Reading a designed interface: a minibinder against a DUF302 domain

The target is a bacterial DUF302 domain-containing protein, a member of a family named for its unknown function. The chain shown may be only one domain of the full protein.

Target sequence: MKYGFSKITDYSFEEAIQKVTDELKKEGFGVLTTIDVKETLKNKLNVDFKKYTILGACNPSLAHQALQAEEELGLLLPCNVIVYEKEGKSVVSVFDPMILAYIIDNPNMKAVAEEVKIKLERVLEAV

The site considered here is mostly greasy. Helices supply V37, T40, L41, K44 and L45, then E72, L73, G74, L75 and L76, then I99, Y102 and I103. Strands add T33, I35, N80 and F95, and loops add M1, Y3, V47, L77, P78 and I104. The charged side chains K44 and E72 are the exceptions, along with a few polar groups and whatever backbone is left exposed.

The binder is a 73-residue minibinder, a small protein built from helices.

Starting binder sequence: GPKRLWRMLAYGQLLIRAFFLDDMDAMRQYAELARDDPERHGLAQRILRDPKDAKAKKRLFKVYAQRFGLASN

This is the structural model for those sequences.
């Protein structure tokens, strides 16, 4: 089972992060957390890793609706958007929100997941 | 099925919070979620006793990375 949607871009790593952040904002998603995986693995484990950043993205209105449908959803939030380097290019991947509809059998969750999916697909198309 | 997938996703978020954001309450939640998995549970307990245990952290990341490989199609 795939956990998300990916796009290989021609942006540099830093440009891809900025571009996806800007496109997320257009769809109402704020970036609540930013994790520099390469730096953290070097600092905490002394392990070399490729450029890889995890962005915790949240649309507050949709998150509120989702939490009303399932209060423990906070264990699975925020929605992760990742940017990593592969063969000189930057890959942007977004979590597939329809997975939440699969694991939480609730019509209100499905409706929120479908709206989030439409927004995230537009983000990927624009990057 | 759905319960296994929910657990896998929850492990990922809790690991991110515990390790990358230094949230030890998330590590305690990870240990509780992993009660039926002796390797994950044991590693989580080691990290709770010693948050600077790099060996336990490296192993826990390896277990998590193997789960990503199982998600490929």
């Amino acid at each position: 089972m795939k956990y998300g949607f990916s796009k290989i871009t021609d942006y540099s790593f830093e440009e891809a992060i900025q571009k996806v952040t800007d496109e997320l904002k257009k769809e109402g998603f704020g970036v609540l957390t930013t994790i520099d995986v390469k730096e953290t693995l070097k600092n905490k484990l002394n392990v070399d890793f490729k450029k890889y950043t995890i962005l915790g993205a949240c649309n507050p209105s949709l998150a509120h609706q989702a939490l009303q449908a399932e209060e423990e959803l906070g264990l699975l939030l925020p929605c992760n958007v990742i940017v990593y380097e592969k063969e000189g290019k930057s890959v942007v991947s977004v979590f597939d929100p329809m997975i939440l509809a699969y694991i939480i059998d609730n019509p209100n969750m499905k409706a929120v997941a479908e709206e989030v999916k439409i927004k995230l697909e537009r983000v990927l198309e624009a990057v | 099925g759905p319960k296994r997938l929910w657990r896998m996703l929850a492990y990922g978020q809790l690991l991110i919070r515990a390790f990358f954001l230094d949230d030890m309450d998330a590590m305690r939640q990870y240990a509780e979620l992993a009660r039926d998995d002796p390797e994950r549970h044991g590693l989580a307990q080691r990290i709770l006793r010693d948050p600077k245990d790099a060996k336990a952290k490296k192993r826990l990341f390896k277990v998590y990375a193997q789960r990503f490989g199982l998600a490929s199609n």

Everything below, structures and verdicts alike, is a model's prediction and not a laboratory measurement. Each mutant is compared with the parent sequence, meaning the best design so far; when a mutant is favored, its mutations are carried forward into the parent. At the outset the model cannot settle on one trustworthy placement of the binder on the target, so the contacts of the starting design are unknown.

1. The first mutant carries R40M, in helix 3 of the binder. It replaces a long, positively charged side chain with a long, uncharged, greasy one. With no reliable placement of the parent, no target contact can be assigned to R40. The mutant is disfavored by the calculation, and the parent sequence is kept. M40 has no dependable placement either, so the contacts offer no explanation.

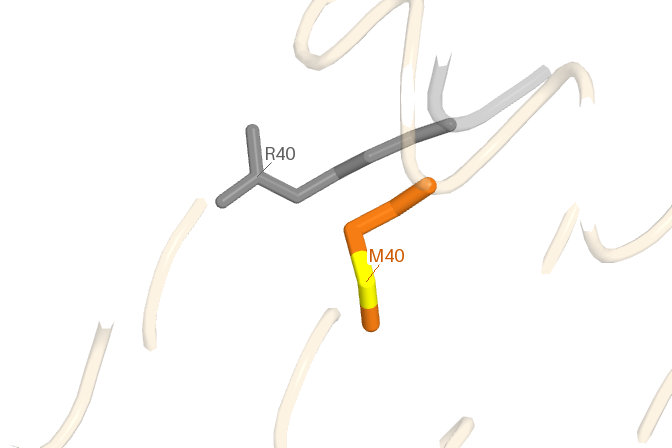
Close-up of R40M, with the old side chain in gray and the new one in orange, the old binder laid onto the new pose; no target residue is close enough to be drawn. The close-ups each come from a single predicted structure, whose polar contacts are dashed; the text counts only contacts that most of the models share.

2. R17Y acts in helix 1, exchanging a charged arginine for an aromatic tyrosine. What R17 touches in the parent cannot yet be said with confidence. The calculation disfavors this mutant, and R17 stays. Y17 is not placed reliably. Tyrosine lacks arginine's positive charge, which may matter here, but that is an inference without contacts to support it.

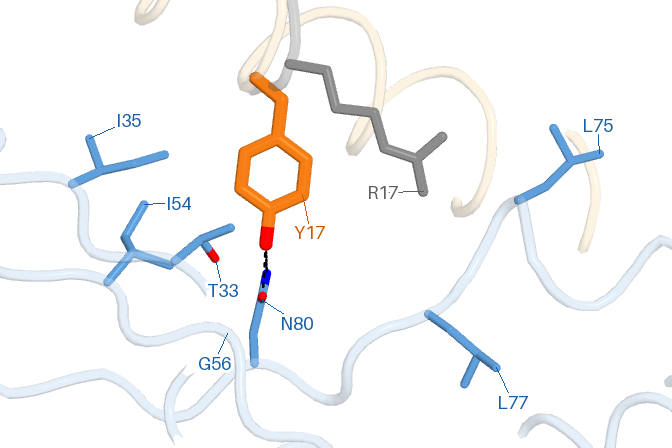
Close-up of R17Y with target residues T33, I35, I54, G56, L75, L77 and N80.

3. Four mutations arrive together, all in helix 1: P2F + I16Y + F20W + L21Y. Each installs a larger or more aromatic side chain, and none of the four original residues has a dependable contact to report. Taken as a set, they are disfavored by the calculation, so the parent is unchanged. The new side chains have no trustworthy placement. Added bulk may be hard to accommodate, but the set cannot show which mutation is responsible.

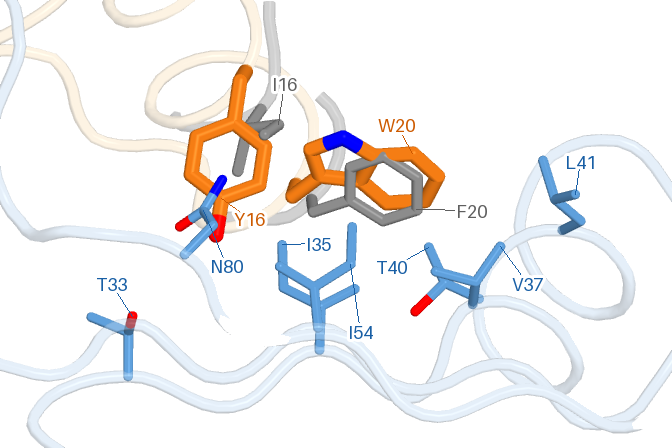
Close-up of F20W and I16Y with target residues T33, I35, V37, T40, L41, I54 and N80.

4. F20H changes one helix 1 position alone, swapping a greasy aromatic ring for a smaller, more polar one. F20's partners on the target are still uncertain. This mutant, too, is disfavored by the calculation, and F20 remains. H20 gains no reliable placement. A plausible reading is that histidine's polarity suits this position less well than phenylalanine's greasy ring.

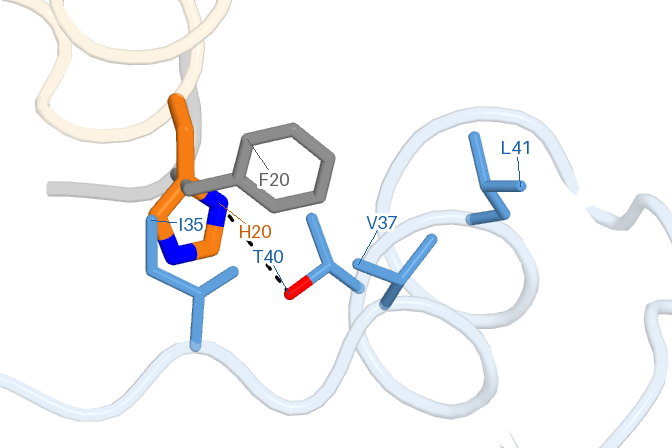
Close-up of F20H with target residues I35, V37, T40 and L41.

5. Next door, F19L keeps the side chain greasy but removes the aromatic ring. F19 also sits in helix 1, again without a trusted contact in the parent. The calculation is neutral: mutant and parent come out about level, and the parent is retained. L19 only grazes the target's K44. Both side chains are greasy, which may be why little changes.

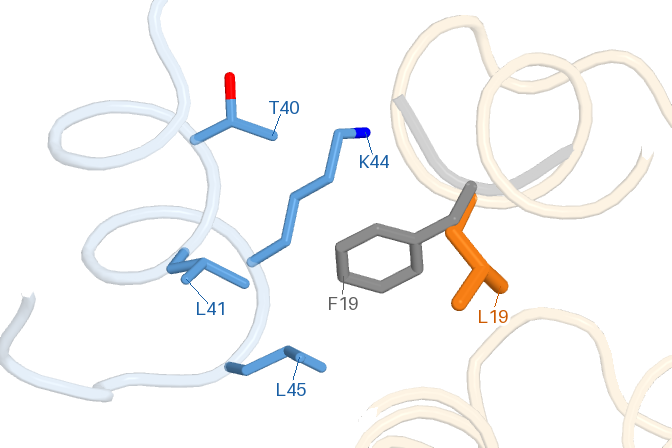
Close-up of F19L with target residues T40, L41, K44 and L45.

6. Another helix 1 group follows: P2I + L5M + M8W + Q13V. The first two exchange one nonpolar residue for another, M8W adds a large aromatic, and Q13V removes a side chain able to hydrogen-bond. None of the originals has an established contact. The combination is disfavored by the calculation and is not carried forward. All four new residues also lack a reliable placement, so neither the contacts nor the grouping reveals which mutation hurts.

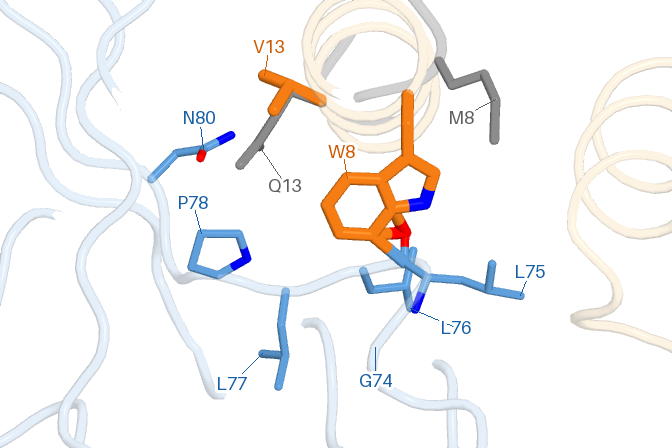
Close-up of Q13V and M8W, the old binder laid onto the new pose, with target residues G74, L75, L76, L77, P78 and N80.

7. This mutant spreads its changes more widely: M8I + F19L in helix 1, K57D in helix 4, and A71V in the loop near the end of the chain. K57D is the most drastic, turning a positive charge negative. The parent contacts at all four positions are unresolved. The calculation disfavors the combination, leaving the parent as it was. The mutant's placement is no clearer. The charge reversal could contribute, but it is not tested separately.

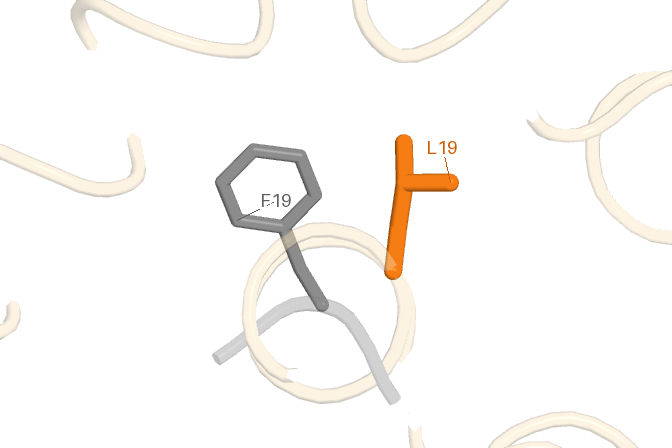
Close-up of F19L, the old binder laid onto the new pose; no target residue is close enough to be drawn.

8. A54E puts a negatively charged side chain in helix 4 where there was a small, neutral alanine. A54 has no known partner on the target. Here the calculation neither favors nor disfavors the change, and alanine is kept. E54 is not placed with confidence, so no gain or loss of contact can be read from the model.

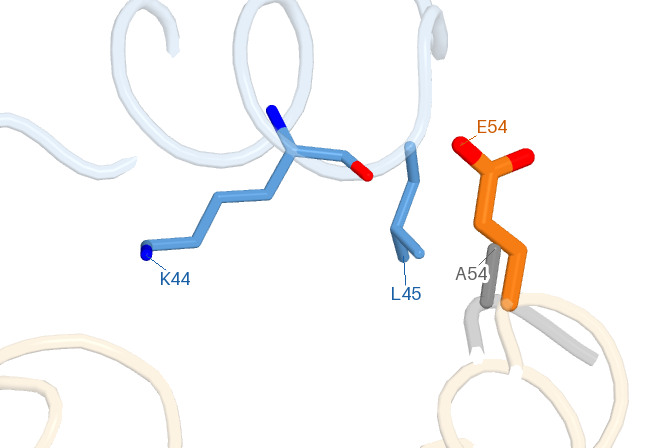
Close-up of A54E with target residues K44 and L45.

9. Y11L, in helix 1, trades an aromatic ring with a polar hydroxyl for a purely greasy side chain. Y11 has no dependable contact in the parent. This mutant is favored by the calculation, and L11 enters the parent sequence. L11 itself makes no lasting contact with the target. Its benefit may therefore lie within the binder, where a greasy residue can help helices pack, though the contacts cannot confirm this.

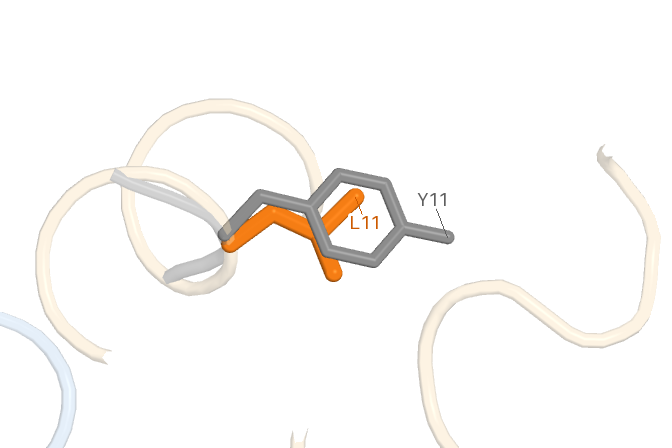
Close-up of Y11L; no target residue is close enough to be drawn.

10. Four mutations are now made together on the new parent: D23N + D53N in loops, L33M in helix 2, and K57W in helix 4. The two asparagines remove negative charges, and the tryptophan replaces a positive charge with a large aromatic. Before the change, only K57 comes near the target, lightly brushing L45. The mutant is strongly favored by the calculation, and all four mutations are carried forward. W57 touches L45 no more firmly than K57 did. Elsewhere, R17 gains a hydrogen bond to the backbone of L75 and F19 reaches T40, while L5 loses I99, L9 loses F95 and F61 loses L41. These mixed changes do not account for so large an improvement, and credit cannot be divided among the four.

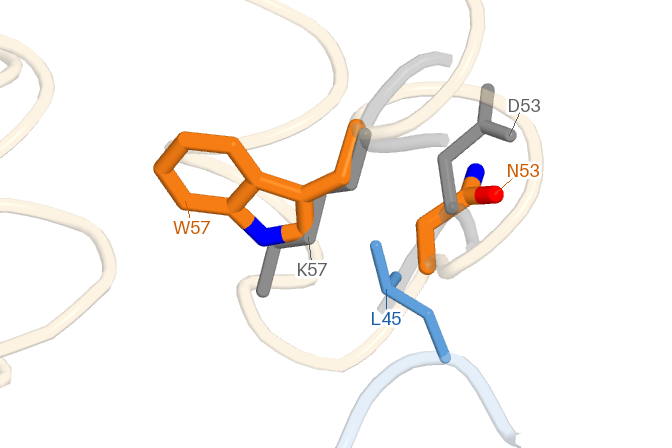
Close-up of K57W and D53N with target residue L45.

11. R40M is tried again, now on a parent that carries five mutations. As before, it removes a positive charge from helix 3, and R40 has no steady contact with the target. This time the mutant is favored by the calculation, and M40 joins the parent sequence. M40 does not touch the target consistently either, but in helix 1, M8 now rests on Y3 and L9 on F95. The same mutation was disfavored on the original background, so its value appears to depend on context; the contacts do not say why.

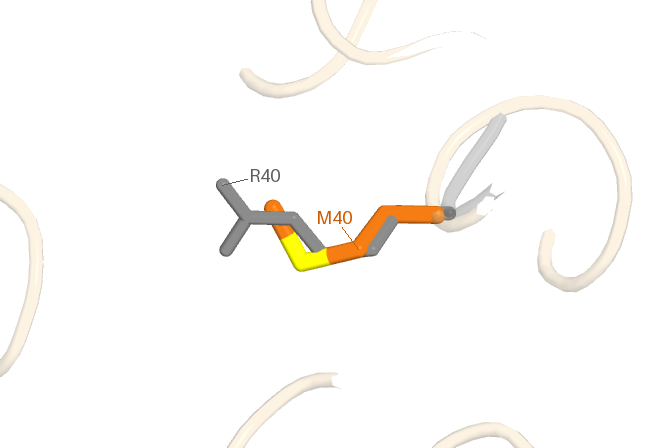
Close-up of R40M; no target residue is close enough to be drawn.

12. F19W enlarges the aromatic ring at a helix 1 position whose contacts are now well defined. In the parent, F19 packs against T40, L41, K44 and L45, and its own backbone hydrogen-bonds to K44. The mutant is strongly disfavored by the calculation, so F19 stays. W19 preserves every one of those contacts. The differences lie elsewhere: M8 loses Y3, K58 loses its hydrogen bond to the backbone of L45, and A10 gains L75. Tryptophan's extra bulk may disturb the wider fit.

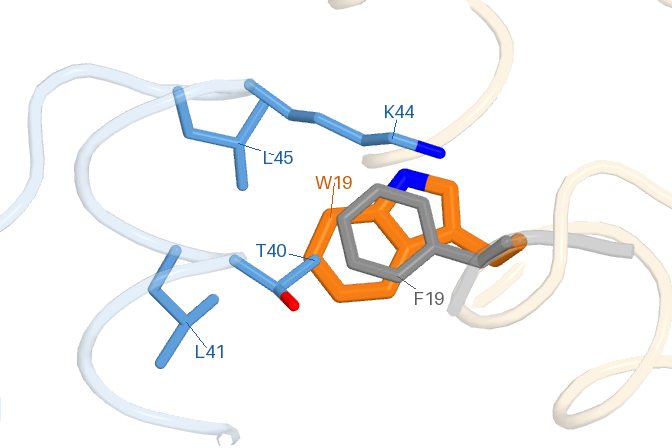
Close-up of F19W with target residues T40, L41, K44 and L45.

13. L9K places a positive charge in helix 1 where a greasy leucine rests against F95. The calculation strongly disfavors it, and leucine is retained. K9 still lies against F95 and also reaches L76, but W6 loses E72 and I104, and M8 loses Y3. Near the end of the chain, F68 and S72 pick up contacts with Y3, including a hydrogen bond from S72. A likely reason is the cost of burying a charge among nonpolar side chains.

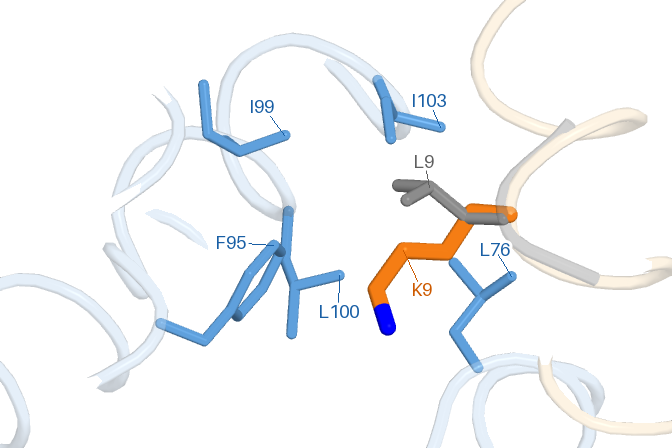
Close-up of L9K with target residues L76, F95, I99, L100 and I103.

14. F19L returns, this time on a parent in which F19 covers T40, L41, K44 and L45 and its backbone hydrogen-bonds to K44. The mutant is disfavored by the calculation, and the parent stands. L19 keeps the backbone hydrogen bond and its contact with K44 but loses the other three residues. F20 gains L41 and W57 gains L45, evidently without making up the difference. Leucine's smaller side chain probably covers less of the surface.

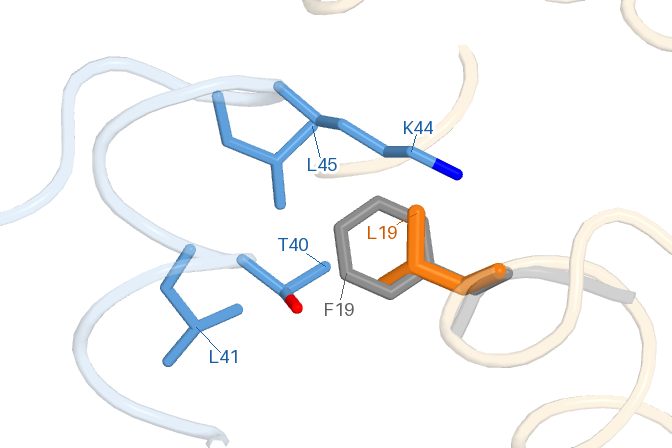
Close-up of F19L with target residues T40, L41, K44 and L45.

15. In helix 4, K58M replaces a charged side chain with an uncharged one of similar length. K58 lies against L45 and hydrogen-bonds to that residue's backbone. The outcome is neutral, with no clear preference in the calculation, and K58 is kept. M58 still packs against L45 but cannot form the hydrogen bond. Greasy contact may roughly offset that loss.

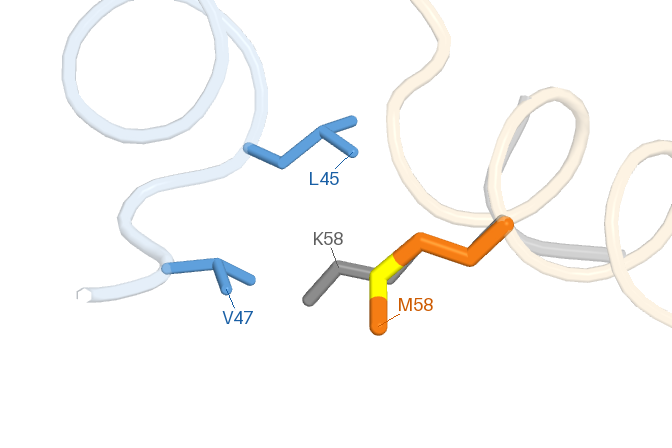
Close-up of K58M with target residues L45 and V47.

16. R17V shortens a helix 1 side chain and removes its charge. In the parent, R17 hydrogen-bonds to the backbone of G74 and L77. This mutant is strongly disfavored by the calculation, and arginine remains. V17 has no reliable placement on the target. Valine's side chain cannot form hydrogen bonds, so losing those two links is a reasonable explanation.

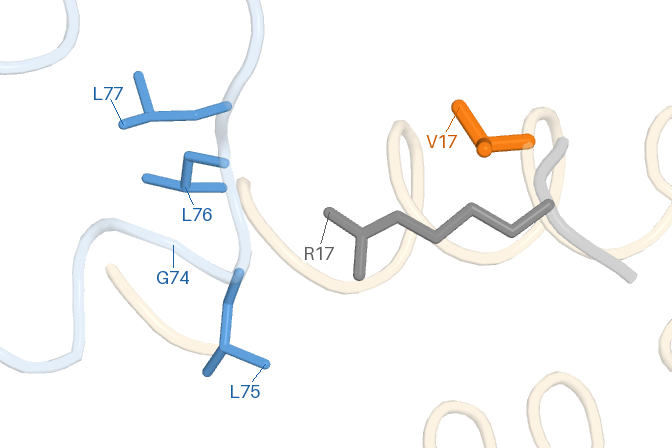
Close-up of R17V with target residues G74, L75, L76 and L77.

17. F19Q tests a polar, uncharged side chain at F19, whose ring covers T40, L41, K44 and L45 beside the backbone hydrogen bond to K44. The calculation strongly disfavors the mutant, and the parent is unchanged. Q19 keeps the backbone hydrogen bond, but its side chain packs against none of the four residues; F20 picks up L41. Polar glutamine is probably a poor substitute for a greasy ring here.

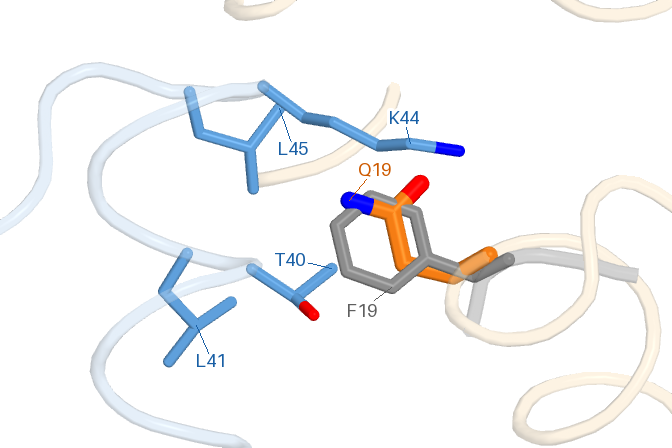
Close-up of F19Q with target residues T40, L41, K44 and L45.

18. F19E introduces a negative charge at the same position, where the parent phenylalanine makes the contacts just described. K44 is positively charged, so an attraction is conceivable. Even so, the mutant is strongly disfavored by the calculation, and F19 is retained. E19 has no dependable placement, and no salt bridge with K44 can be claimed. Loss of greasy contact with T40, L41 and L45 is the likelier influence.

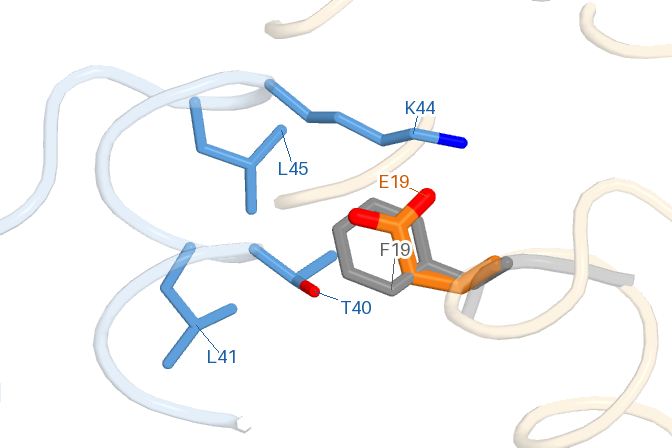
Close-up of F19E with target residues T40, L41, K44 and L45.

The best design is therefore the parent reached with the second R40M mutant. It carries Y11L + D23N + L33M + R40M + D53N + K57W, is strongly favored over the starting design, and has a confidently predicted interface.

Final binder sequence: GPKRLWRMLALGQLLIRAFFLDNMDAMRQYAEMARDDPEMHGLAQRILRDPKNAKAWKRLFKVYAQRFGLASN

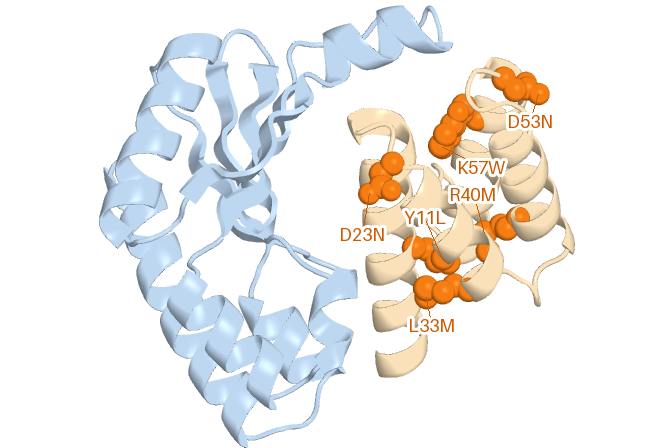
The whole final complex, with the target in pale blue, the binder in pale orange, and the side chains that differ from the start as orange spheres.

What this target wants from a binder, as far as the predictions go, is a largely greasy helix 1 with a few well-placed polar groups. At its beginning, P2 meets Y102, L5 covers M1, I99, Y102 and I103, and W6 covers E72, L76, I103 and I104. M8 rests on Y3 and L9 on F95. The predictions favor keeping position 9 greasy, since lysine is strongly disfavored there. P2, L5 and M8 were changed only in groups, and W6 never, so their individual importance remains open.

Farther along, position 19 favors phenylalanine over tryptophan, leucine, glutamine or glutamate in the final background. It needs an aromatic ring of moderate size against T40, L41, K44 and L45. Its neighbor F20 covers I35, V37 and T40, and histidine is disfavored there; L21 also meets I35.

Polar side chains earn a place where they answer specific groups. R17 hydrogen-bonds to the backbone of G74 and L77, and both tyrosine and valine are disfavored in its place. Q13 hydrogen-bonds to the backbone of L76 and P78, while D22 forms a salt bridge with K44; neither was tested alone. In helix 4, K58 and F61 both pack against L45, but position 58 tolerates methionine.

The predictions therefore favor avoiding charge against the greasy surface, extra bulk at position 19, and loss of the arginine at 17. They also counsel caution about mutations away from the interface: Y11L and the second R40M are favored without direct target contact, and R40M was disfavored on the earlier background. A mutation's value can depend on the sequence around it.